# Reshaping a nanobody against a phage protein

The target was a phage protein, or possibly a single domain of one. The site combined a helix carrying an exposed tyrosine, the loops around it and a strand near the amino terminus.

Target sequence: MKYYHVTPVKNMVAIQKDGLKPETFLAENIELARAFAVLYGWSPYALFEVNISSNAVVISDDHNEEYFKALLKTDSAKCYMTFNDIAKENLTLLGVWEFDRP

Starting nanobody: QVQLQESGGGLVQAGGSLRLSCAASGRTFSLRDMGWFRQAPGKEREFVAAIVLGPGTTKYVDSVKGRFTISRDNSKNTVYLEMNSLKPEDTAVYYCGAAEVAPEYDYRPSEYDYWGQGTQVTVSS

The two are predicted to dock like this:
């Protein structure tokens, strides 16, 4: 399954070297991941595609799905947490983006 | 700039409740996260609770989970800390902090850009 992780760019090199830690937040799609970056003020942010088994994650309710469904005008805004470390071989850096914080 | 003003501290008996408020003024649209820290005499300022102002996502230190609740008003310029089942160990000066960049993992004082003056909470036996 493909999941998406967004993080402040200062964490990018460590993630590329060491992978992701347990209990890392994963978004079901890119639009949700980007919304997290904007709402958390993470600019610039790095966006990773995470390719792992769906058995390696659990659904998380911590992000307030109803808020993101309304914000993104969609029927689904699922997030997940990992049980274990995610090896760097399962990560693909999709890019680094900026936005102005108000 | 952003200014933070805490209120609601005081003296309460063990098992009692208090509600702290922190009002932000100034350039508040730049804020993404607000939180509560506390400092007892002779100790370092420790994280208590935080909220991401947009989605309302919360985080708590383990010692207060189930007893304290952080929330925000509709304007997202004021946050509250509802403290229930208070213990003498909760006695401290409580500080409100605000950040333009929400913390990802560690809720350290260095992650917060603005601070209030603090409000004393004293829990007697």
């Amino acid at each position: 399954m493909k999941y998406y992780h967004v993080t402040p760019v200062k964490n990018m090199v460590a993630i590329q070297k060491d992978g992701l830690k347990p209990e890392t937040f994963l978004a079901e799609n890119i639009e949700l991941a980007r919304a997290f970056a904007v709402l958390y003020g993470w600019s610039p942010y790095a966006l990773f595609e995470v390719n792992i088994s769906s058995n390696a994650v659990v659904i998380s309710d911590d992000h307030n799905e109803e808020y993101f469904k309304a914000l993104l005008k969609t029927d689904s805004a699922k997030c997940y947490m990992t049980f274990n470390d995610i090896a760097k071989e399962n990560l693909t850096l999709l890019g680094v983006w900026e936005f102005d914080r108000p | 700039q952003v200014q933070l003003q805490e209120s609601g501290g005081g003296l309460v008996q063990a098992g009692g409740s208090l509600r702290l408020s922190c009002a932000a003024s100034g350039r508040t649209f730049s804020l993404r996260d607000m939180g509560w820290f506390r400092q007892a005499p002779g100790k370092e300022r420790e994280f208590v609770a935080a909220i991401v102002l947009g989605p309302g996502t919360t985080k708590y230190v383990d010692s207060v989970k189930g007893r304290f609740t952080i929330s925000r008003d509709n304007s997202k310029n004021t946050v509250y800390l509802e403290m229930n089942s208070l213990k003498p160990e909760d006695t401290a000066v409580y500080y409100c902090g605000a950040a333009e960049v929400a913390p990802e993992y560690d809720y350290r004082p260095s992650e917060y850009d603005y601070w209030g003056q603090g409000t004393q909470v004293t829990v007697s036996s």

Every structure and binding verdict here came from prediction, and nothing was measured. Residues are numbered sequentially along each chain, not by an antibody scheme.

At the start, the nanobody's three binding loops, CDR1 to CDR3, converged on target Tyr40. Each candidate was compared with the parent sequence, meaning the best design up to that point.

## 1. Positions 54, 55 and 105

We begin with three binder swaps: Gly54 to Ile and Pro55 to Arg in CDR2, and Tyr105 to Leu in CDR3. Pro55 had rested against target Leu39, Tyr67 and Phe68, while the other two only grazed the target.

The modelled interaction got much weaker, and no reliable pose emerged. A charged arginine may have suited that hydrophobic patch poorly, though the swaps were not separated.

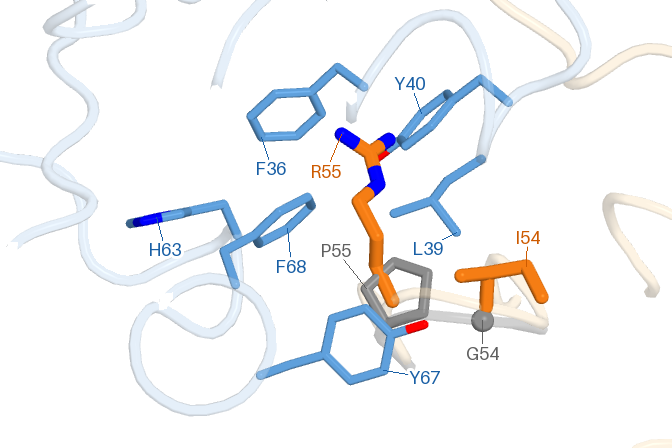
Pro55 to Arg and Gly54 to Ile are overlaid on the parent's pose near target Leu39, Tyr67 and Phe68, with old side chains gray, new ones orange and target residues blue. The close-ups each come from a single predicted structure, whose polar contacts are dashed; the text counts only contacts that most of the models share.

## 2. Position 32

Next came one CDR1 swap, Arg32 to Trp. The arginine had hydrogen-bonded to the backbone of target Val38 and lain against Leu39, Tyr40, Gly41 and Pro102.

This was expected to reduce affinity sharply, and the nanobody could not be placed with confidence. A broad, rigid indole probably could not fit where a flexible chain had.

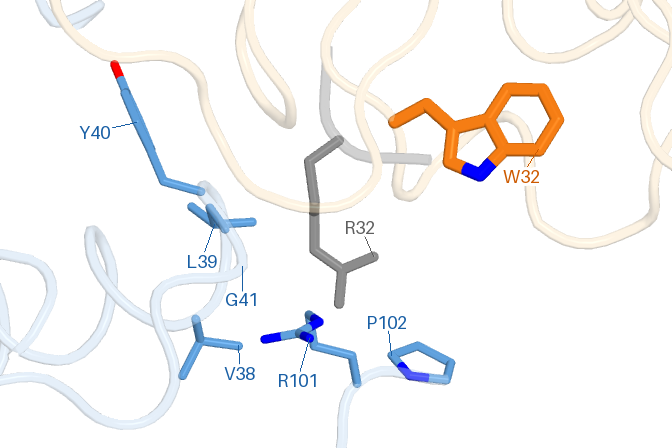
Arg32 to Trp is overlaid on the parent's pose beside target Val38 through Gly41.

## 3. Positions 55, 57 and 105

This candidate combined Pro55 to Tyr, Thr57 to Asn and Tyr105 to Ser. Pro55 had occupied its hydrophobic patch, Thr57 had brushed target Tyr40, Asp62 and His63, and Tyr105 had skimmed His5 and Thr24.

The modelled interaction got weaker. Yet binder Tyr55 reached further, to target Phe36, Tyr40 and His63, and Asn57 hydrogen-bonded to Tyr40. Binder Ser105 made no lasting contact, and Arg32 lost its backbone bond. Perhaps giving up proline's rigidity cost more than the added contacts repaid.

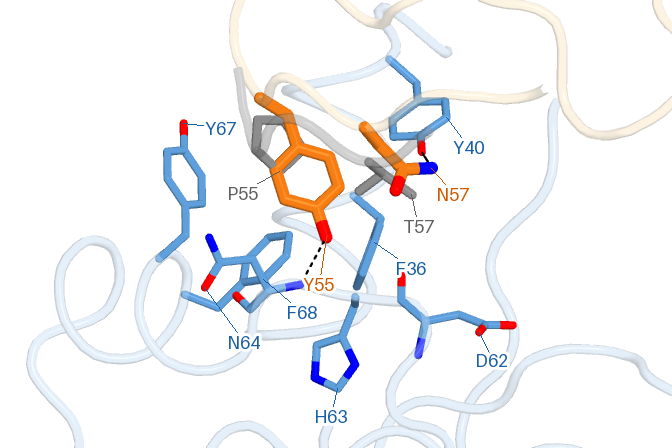
Pro55 to Tyr and Thr57 to Asn appear with target Phe36, Tyr40, His63 and Tyr67.

## 4. Positions 29, 104 and 105

Here the swaps were Phe29 to Ser, Glu104 to Tyr and Tyr105 to Phe. Phe29 had leaned on target Pro102, Glu104 had hydrogen-bonded to Thr7 and Asn11 beside Trp42, and Tyr105 had made only glancing contact.

Together they were expected to enhance affinity, and this became the parent sequence. Binder Tyr104 hydrogen-bonded to target His5 and nestled against Thr7, Pro8, Asn11 and Trp42. Binder Phe105 met target Lys21, while Ser29 nearly let go of Pro102. A ring with a polar tip plausibly suited the partly polar surface around position 104, although no swap could claim sole credit.

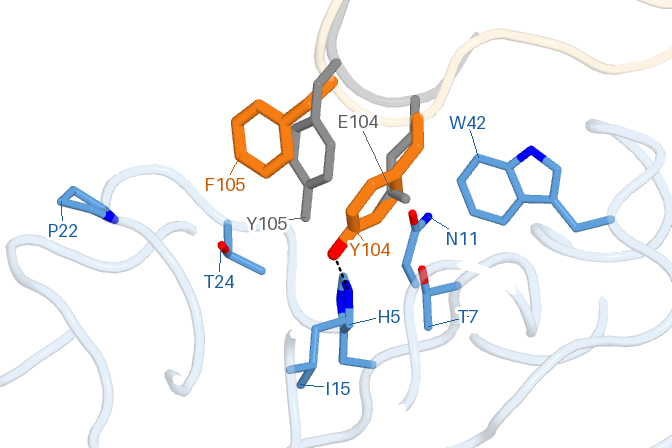
Glu104 to Tyr and Tyr105 to Phe appear with target His5, Thr7, Asn11 and Trp42.

## 5. Positions 30, 104 and 105

Now consider Ser30 to Phe, Tyr104 to Phe and Phe105 to Gly. Ser30 had grazed target Pro102, Tyr104 had bonded to His5, and Phe105 had touched Lys21.

The modelled interaction became far weaker. Binder Phe104 kept the packing but lacked the hydrogen bond, Gly105 had no steady partner, and Phe30 settled against target Pro102. The missing hydroxyl may have mattered, as may a loop loosened by glycine.

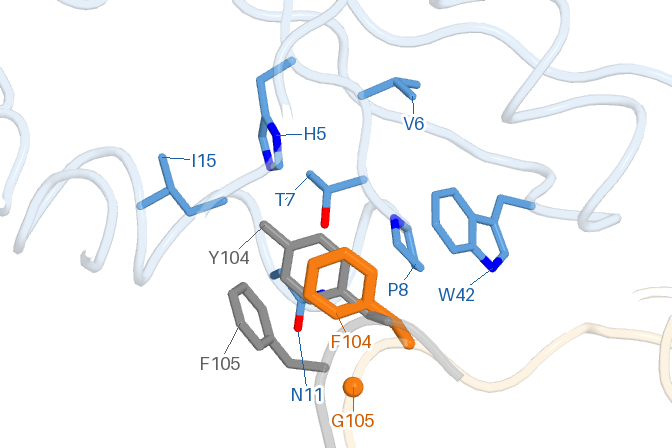
Tyr104 to Phe and Phe105 to Gly appear with target His5, Pro8 and Trp42.

## 6. Positions 32, 54 and 104

The swaps Arg32 to Tyr, Gly54 to Ser and Tyr104 to Ser touched all three loops. Arg32 had flanked target Tyr40, Gly54 had skimmed Tyr67, and Tyr104 had spanned His5 to Trp42.

A large drop in affinity was expected, with no dependable pose. Serine kept a hydroxyl at 104 but presumably lacked the reach, and the ring at 32 was another suspect.

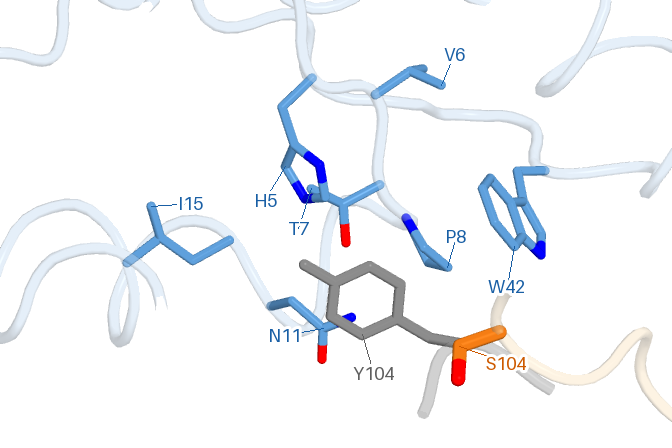
Tyr104 to Ser appears with target His5, Thr7, Asn11 and Trp42.

## 7. Positions 32, 57 and 104

This candidate carried Arg32 to Phe, Thr57 to Asn and Tyr104 to Arg. The old residues had met the target's Val38 backbone, the edge of His63 and the His5 patch, respectively.

The modelled interaction weakened greatly, leaving the pose uncertain. Crowding at 32 or a poorly accommodated charge at 104 could each have explained it.

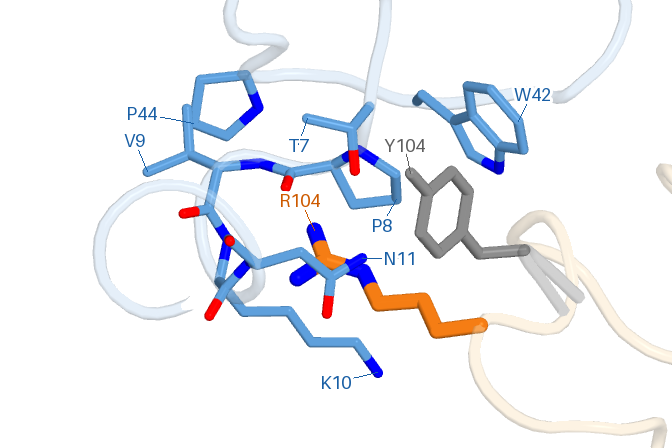
Tyr104 to Arg is overlaid on the parent's pose near target Thr7, Asn11 and Trp42.

## 8. Positions 32, 52 and 104

Then came Arg32 to Val, Val52 to Phe and Tyr104 to Trp. Arg32 and Val52 had both pressed against target Tyr40, and Tyr104 against Trp42.

Affinity was expected to fall steeply, and no convincing complex formed in the model. The larger side chains at 52 and 104 may have overfilled their spaces, while valine may have been too short at 32.

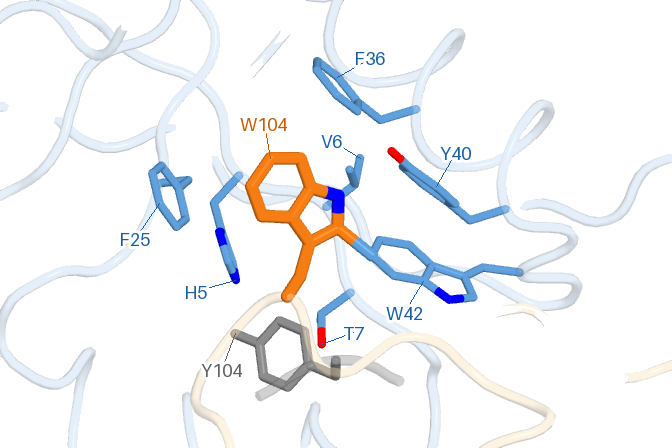
Tyr104 to Trp appears with target His5, Phe36, Tyr40 and Trp42.

## 9. Positions 32, 102 and 105

We turn to Arg32 to Tyr, Ala102 to Phe and Phe105 to Ser. Binder Ala102 had lain against target Tyr40, its backbone hydrogen-bonding to Tyr40's backbone and to Trp42. Arg32 had also touched Tyr40, and Phe105 had touched Lys21.

The modelled interaction got far weaker, without a trustworthy pose. Two new rings around target Tyr40 may have obstructed the close approach that backbone bonds require.

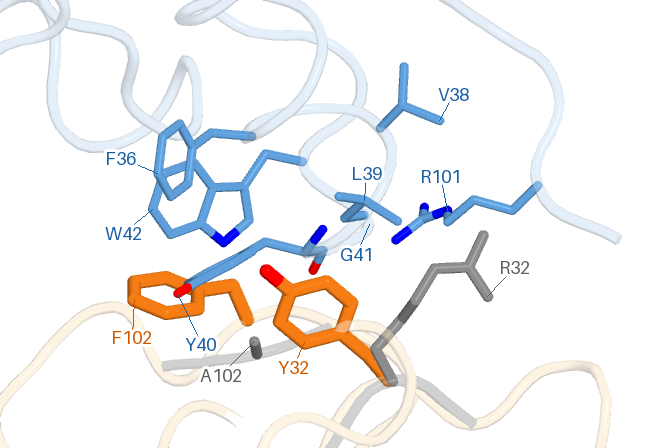
Arg32 to Tyr and Ala102 to Phe are overlaid on the parent's pose around target Tyr40 and Trp42.

## 10. Position 102

A single swap followed, Ala102 to Val, at the CDR3 residue whose backbone held target Tyr40 and Trp42.

It was expected to enhance affinity, and the candidate became the parent sequence. Valine kept the same contacts. Elsewhere, binder Arg32 moved its backbone bond from target Val38 to Leu39 and left Pro102, and binder Pro55 drew away from Phe68. The contacts alone did not explain the gain, but two extra methyl groups may have fitted more snugly against Tyr40.

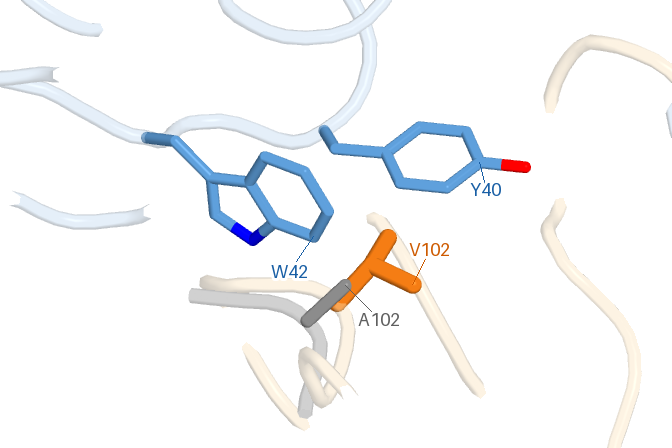
Ala102 to Val appears beside target Tyr40 and Trp42.

## 11. Positions 32, 57 and 104

The next swaps were Arg32 to Tyr, Thr57 to Asn and Tyr104 to Glu. The old residues had hydrogen-bonded to the target's Leu39 backbone, His63 backbone and His5, respectively.

The modelled interaction was much weaker, and its geometry unresolved. Glutamate at 104 had supported a pose in the starting design, so the ring at 32 seemed the likelier obstacle.

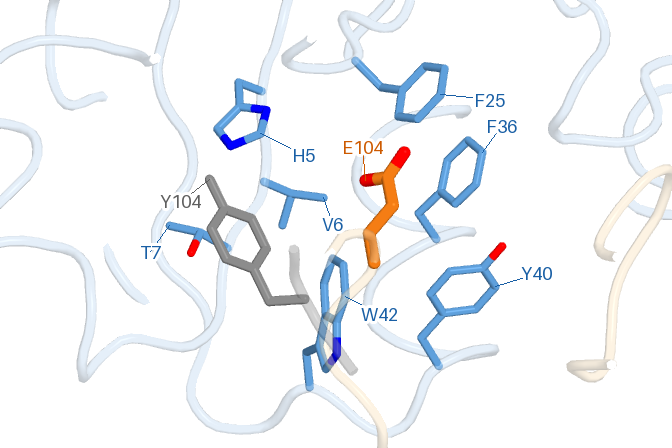
Tyr104 to Glu is overlaid on the parent's pose near target His5, Thr7 and Trp42.

## 12. Positions 30, 55 and 104

This candidate joined Ser30 to Glu, Pro55 to Ser and Tyr104 to Met. Ser30 had brushed target Pro102, Pro55 had contacted Leu39, Tyr67 and Asn64, and Tyr104 had bonded to His5.

The set was expected to reduce affinity greatly, and it gave no credible pose. Removing both the proline ring and the tyrosine ring probably loosened two anchors at once.

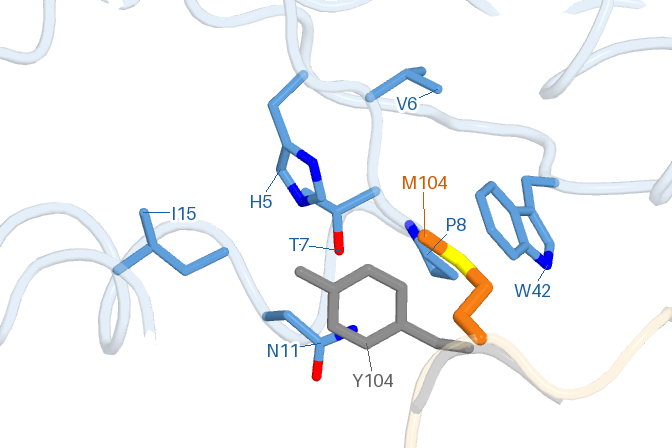
Tyr104 to Met is overlaid on the parent's pose near target His5, Pro8 and Trp42.

## 13. Positions 32, 100 and 103

Now take Arg32 to Asn, Glu100 to Asp and Pro103 to Lys. Arg32 had lain along target Tyr40 and Gly41, while Glu100 and Pro103 had only skimmed Tyr40 and Trp42, respectively.

The modelled interaction got far weaker, and the placement was unreliable. Asparagine may have packed poorly on Tyr40, or binder Pro103 may have been bracing CDR3.

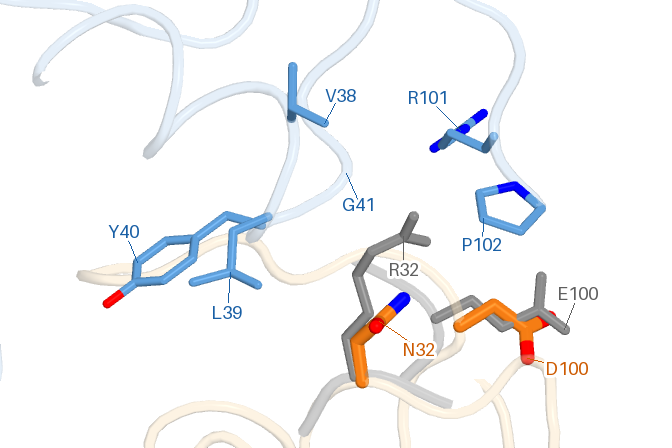
Arg32 to Asn and Glu100 to Asp are overlaid on the parent's pose near target Tyr40 and Arg101.

## 14. Position 32

Arg32 to Leu was tried alone, replacing the residue that had bonded to target Leu39's backbone and touched Tyr40 and Gly41.

Affinity was expected to stay about level, and the parent sequence was kept. Binder Leu32 rested on target Tyr40 and Arg101, and the backbones of binder Ser30 and Glu100 gained hydrogen bonds to Arg101. Binder Pro55 left target Leu39. Arginine's charge and hydrogen bond thus appeared dispensable when a medium-sized aliphatic chain took over.

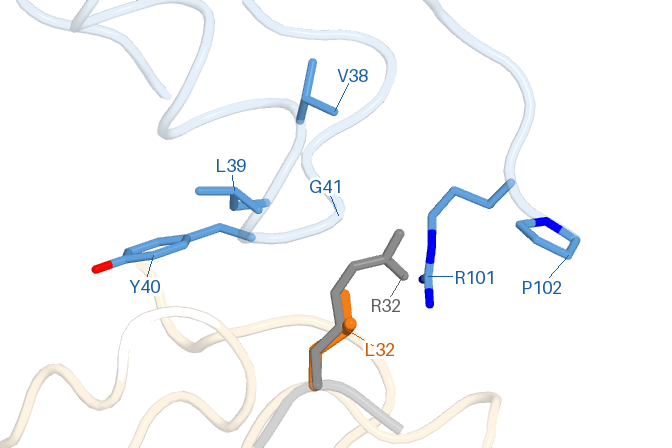
Arg32 to Leu appears with target Leu39, Tyr40 and Arg101.

## 15. Positions 30, 102 and 105

Here we have Ser30 to Phe, Val102 to Trp and Phe105 to Ser. Ser30 had grazed target Pro102, Val102 had held Tyr40 and Trp42, and Phe105 had met Lys21.

The modelled interaction weakened severely, with no well-defined pose. Like phenylalanine earlier, tryptophan was probably too large for binder position 102, though neither was tested alone.

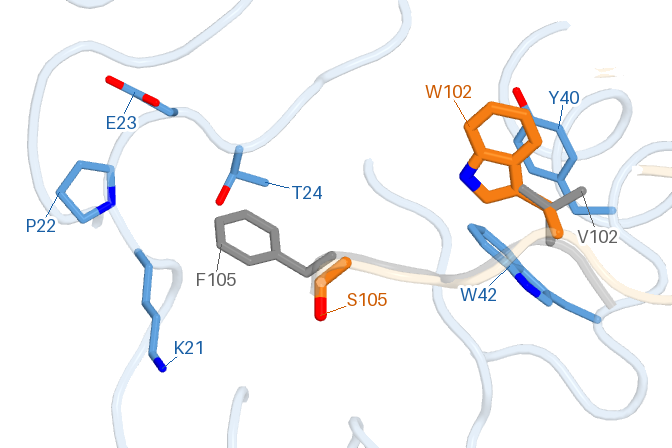
Val102 to Trp and Phe105 to Ser appear with target Lys21, Tyr40 and Trp42.

## 16. Positions 32, 57 and 105

This candidate brought together Arg32 to Leu, Thr57 to Asn and Phe105 to Leu. Arg32 and Thr57 had bonded to the backbones of target Leu39 and His63, respectively, and Phe105 had touched Lys21.

The combination was expected to enhance affinity and became the parent sequence. Binder Asn57 hydrogen-bonded to target Tyr40 and the Asn64 backbone while resting on His63. Leu32 lay against Tyr40, and Leu105 just reached Thr24. Binder Pro55 traded target Leu39 for Phe68, and Glu100's backbone bonded to Arg101.

Leu32 alone had been neutral, so the gain seemed to need at least one of the other swaps. Asparagine's bridging amide was a plausible contributor, although it had also appeared in poorer candidates with different partners.

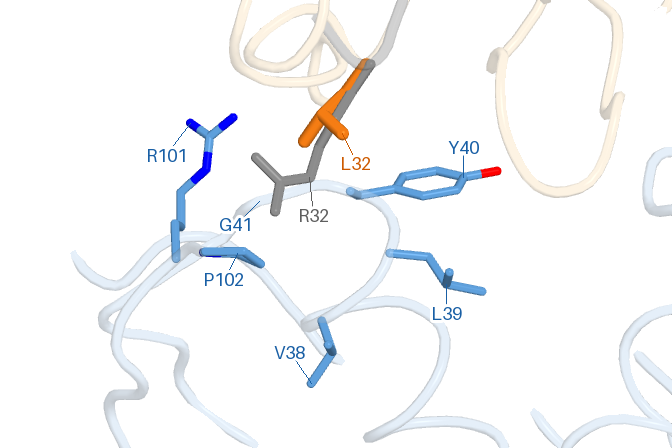
Arg32 to Leu appears with target Tyr40, Gly41 and Arg101.

## 17. Positions 30, 52 and 105

The swaps here were Ser30 to Ala, Val52 to Arg and Leu105 to Tyr. Val52 had packed against target Tyr40, while Ser30 and Leu105 had only brushed Arg101 and Thr24, respectively.

A steep loss of affinity was expected, and no secure pose was found. Tyrosine at 105 had been tolerated at the start, which pointed toward the long, charged arginine crowding target Tyr40.

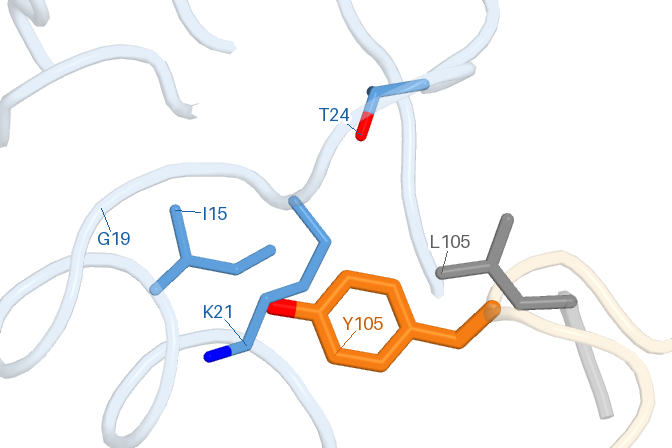
Leu105 to Tyr appears near target Ile15, Lys21 and Thr24.

## What the target wanted

Candidate 16 was the best overall, with a confidently modelled interface and much stronger predicted binding than the start. It carried Phe29 to Ser, Arg32 to Leu, Thr57 to Asn, Ala102 to Val, Glu104 to Tyr and Tyr105 to Leu.

Final nanobody: QVQLQESGGGLVQAGGSLRLSCAASGRTSSLLDMGWFRQAPGKEREFVAAIVLGPGNTKYVDSVKGRFTISRDNSKNTVYLEMNSLKPEDTAVYYCGAAEVVPYLDYRPSEYDYWGQGTQVTVSS

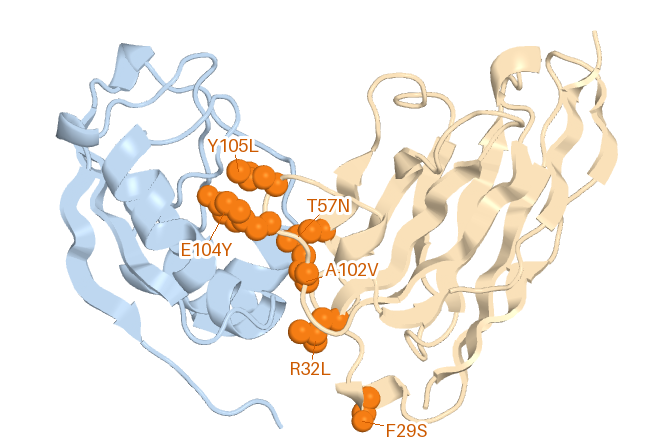
The whole final complex shows the target in pale blue and the binder in pale orange, with side chains that differ from the start as orange spheres.

The predictions favored surrounding target Tyr40 with modest aliphatic side chains: binder Leu32, Val52 and Val102, the last also supplying backbone bonds to Tyr40 and Trp42. They favored a compact proline at 55 against target Tyr67 and Phe68, and an amide at 57 linking Tyr40 to the Asn64 backbone. At 104 they preferred tyrosine, with its ring against target Pro8 and Trp42 and a hydrogen bond to His5. Binder positions 29 and 105 contributed little direct contact.

The models argued against aromatic bulk at 32, 52 or 102, arginine at 52, and giving up Pro55 or Tyr104. Of those warnings, only tryptophan at 32 was tested alone, so the rest remained inferences from combined swaps.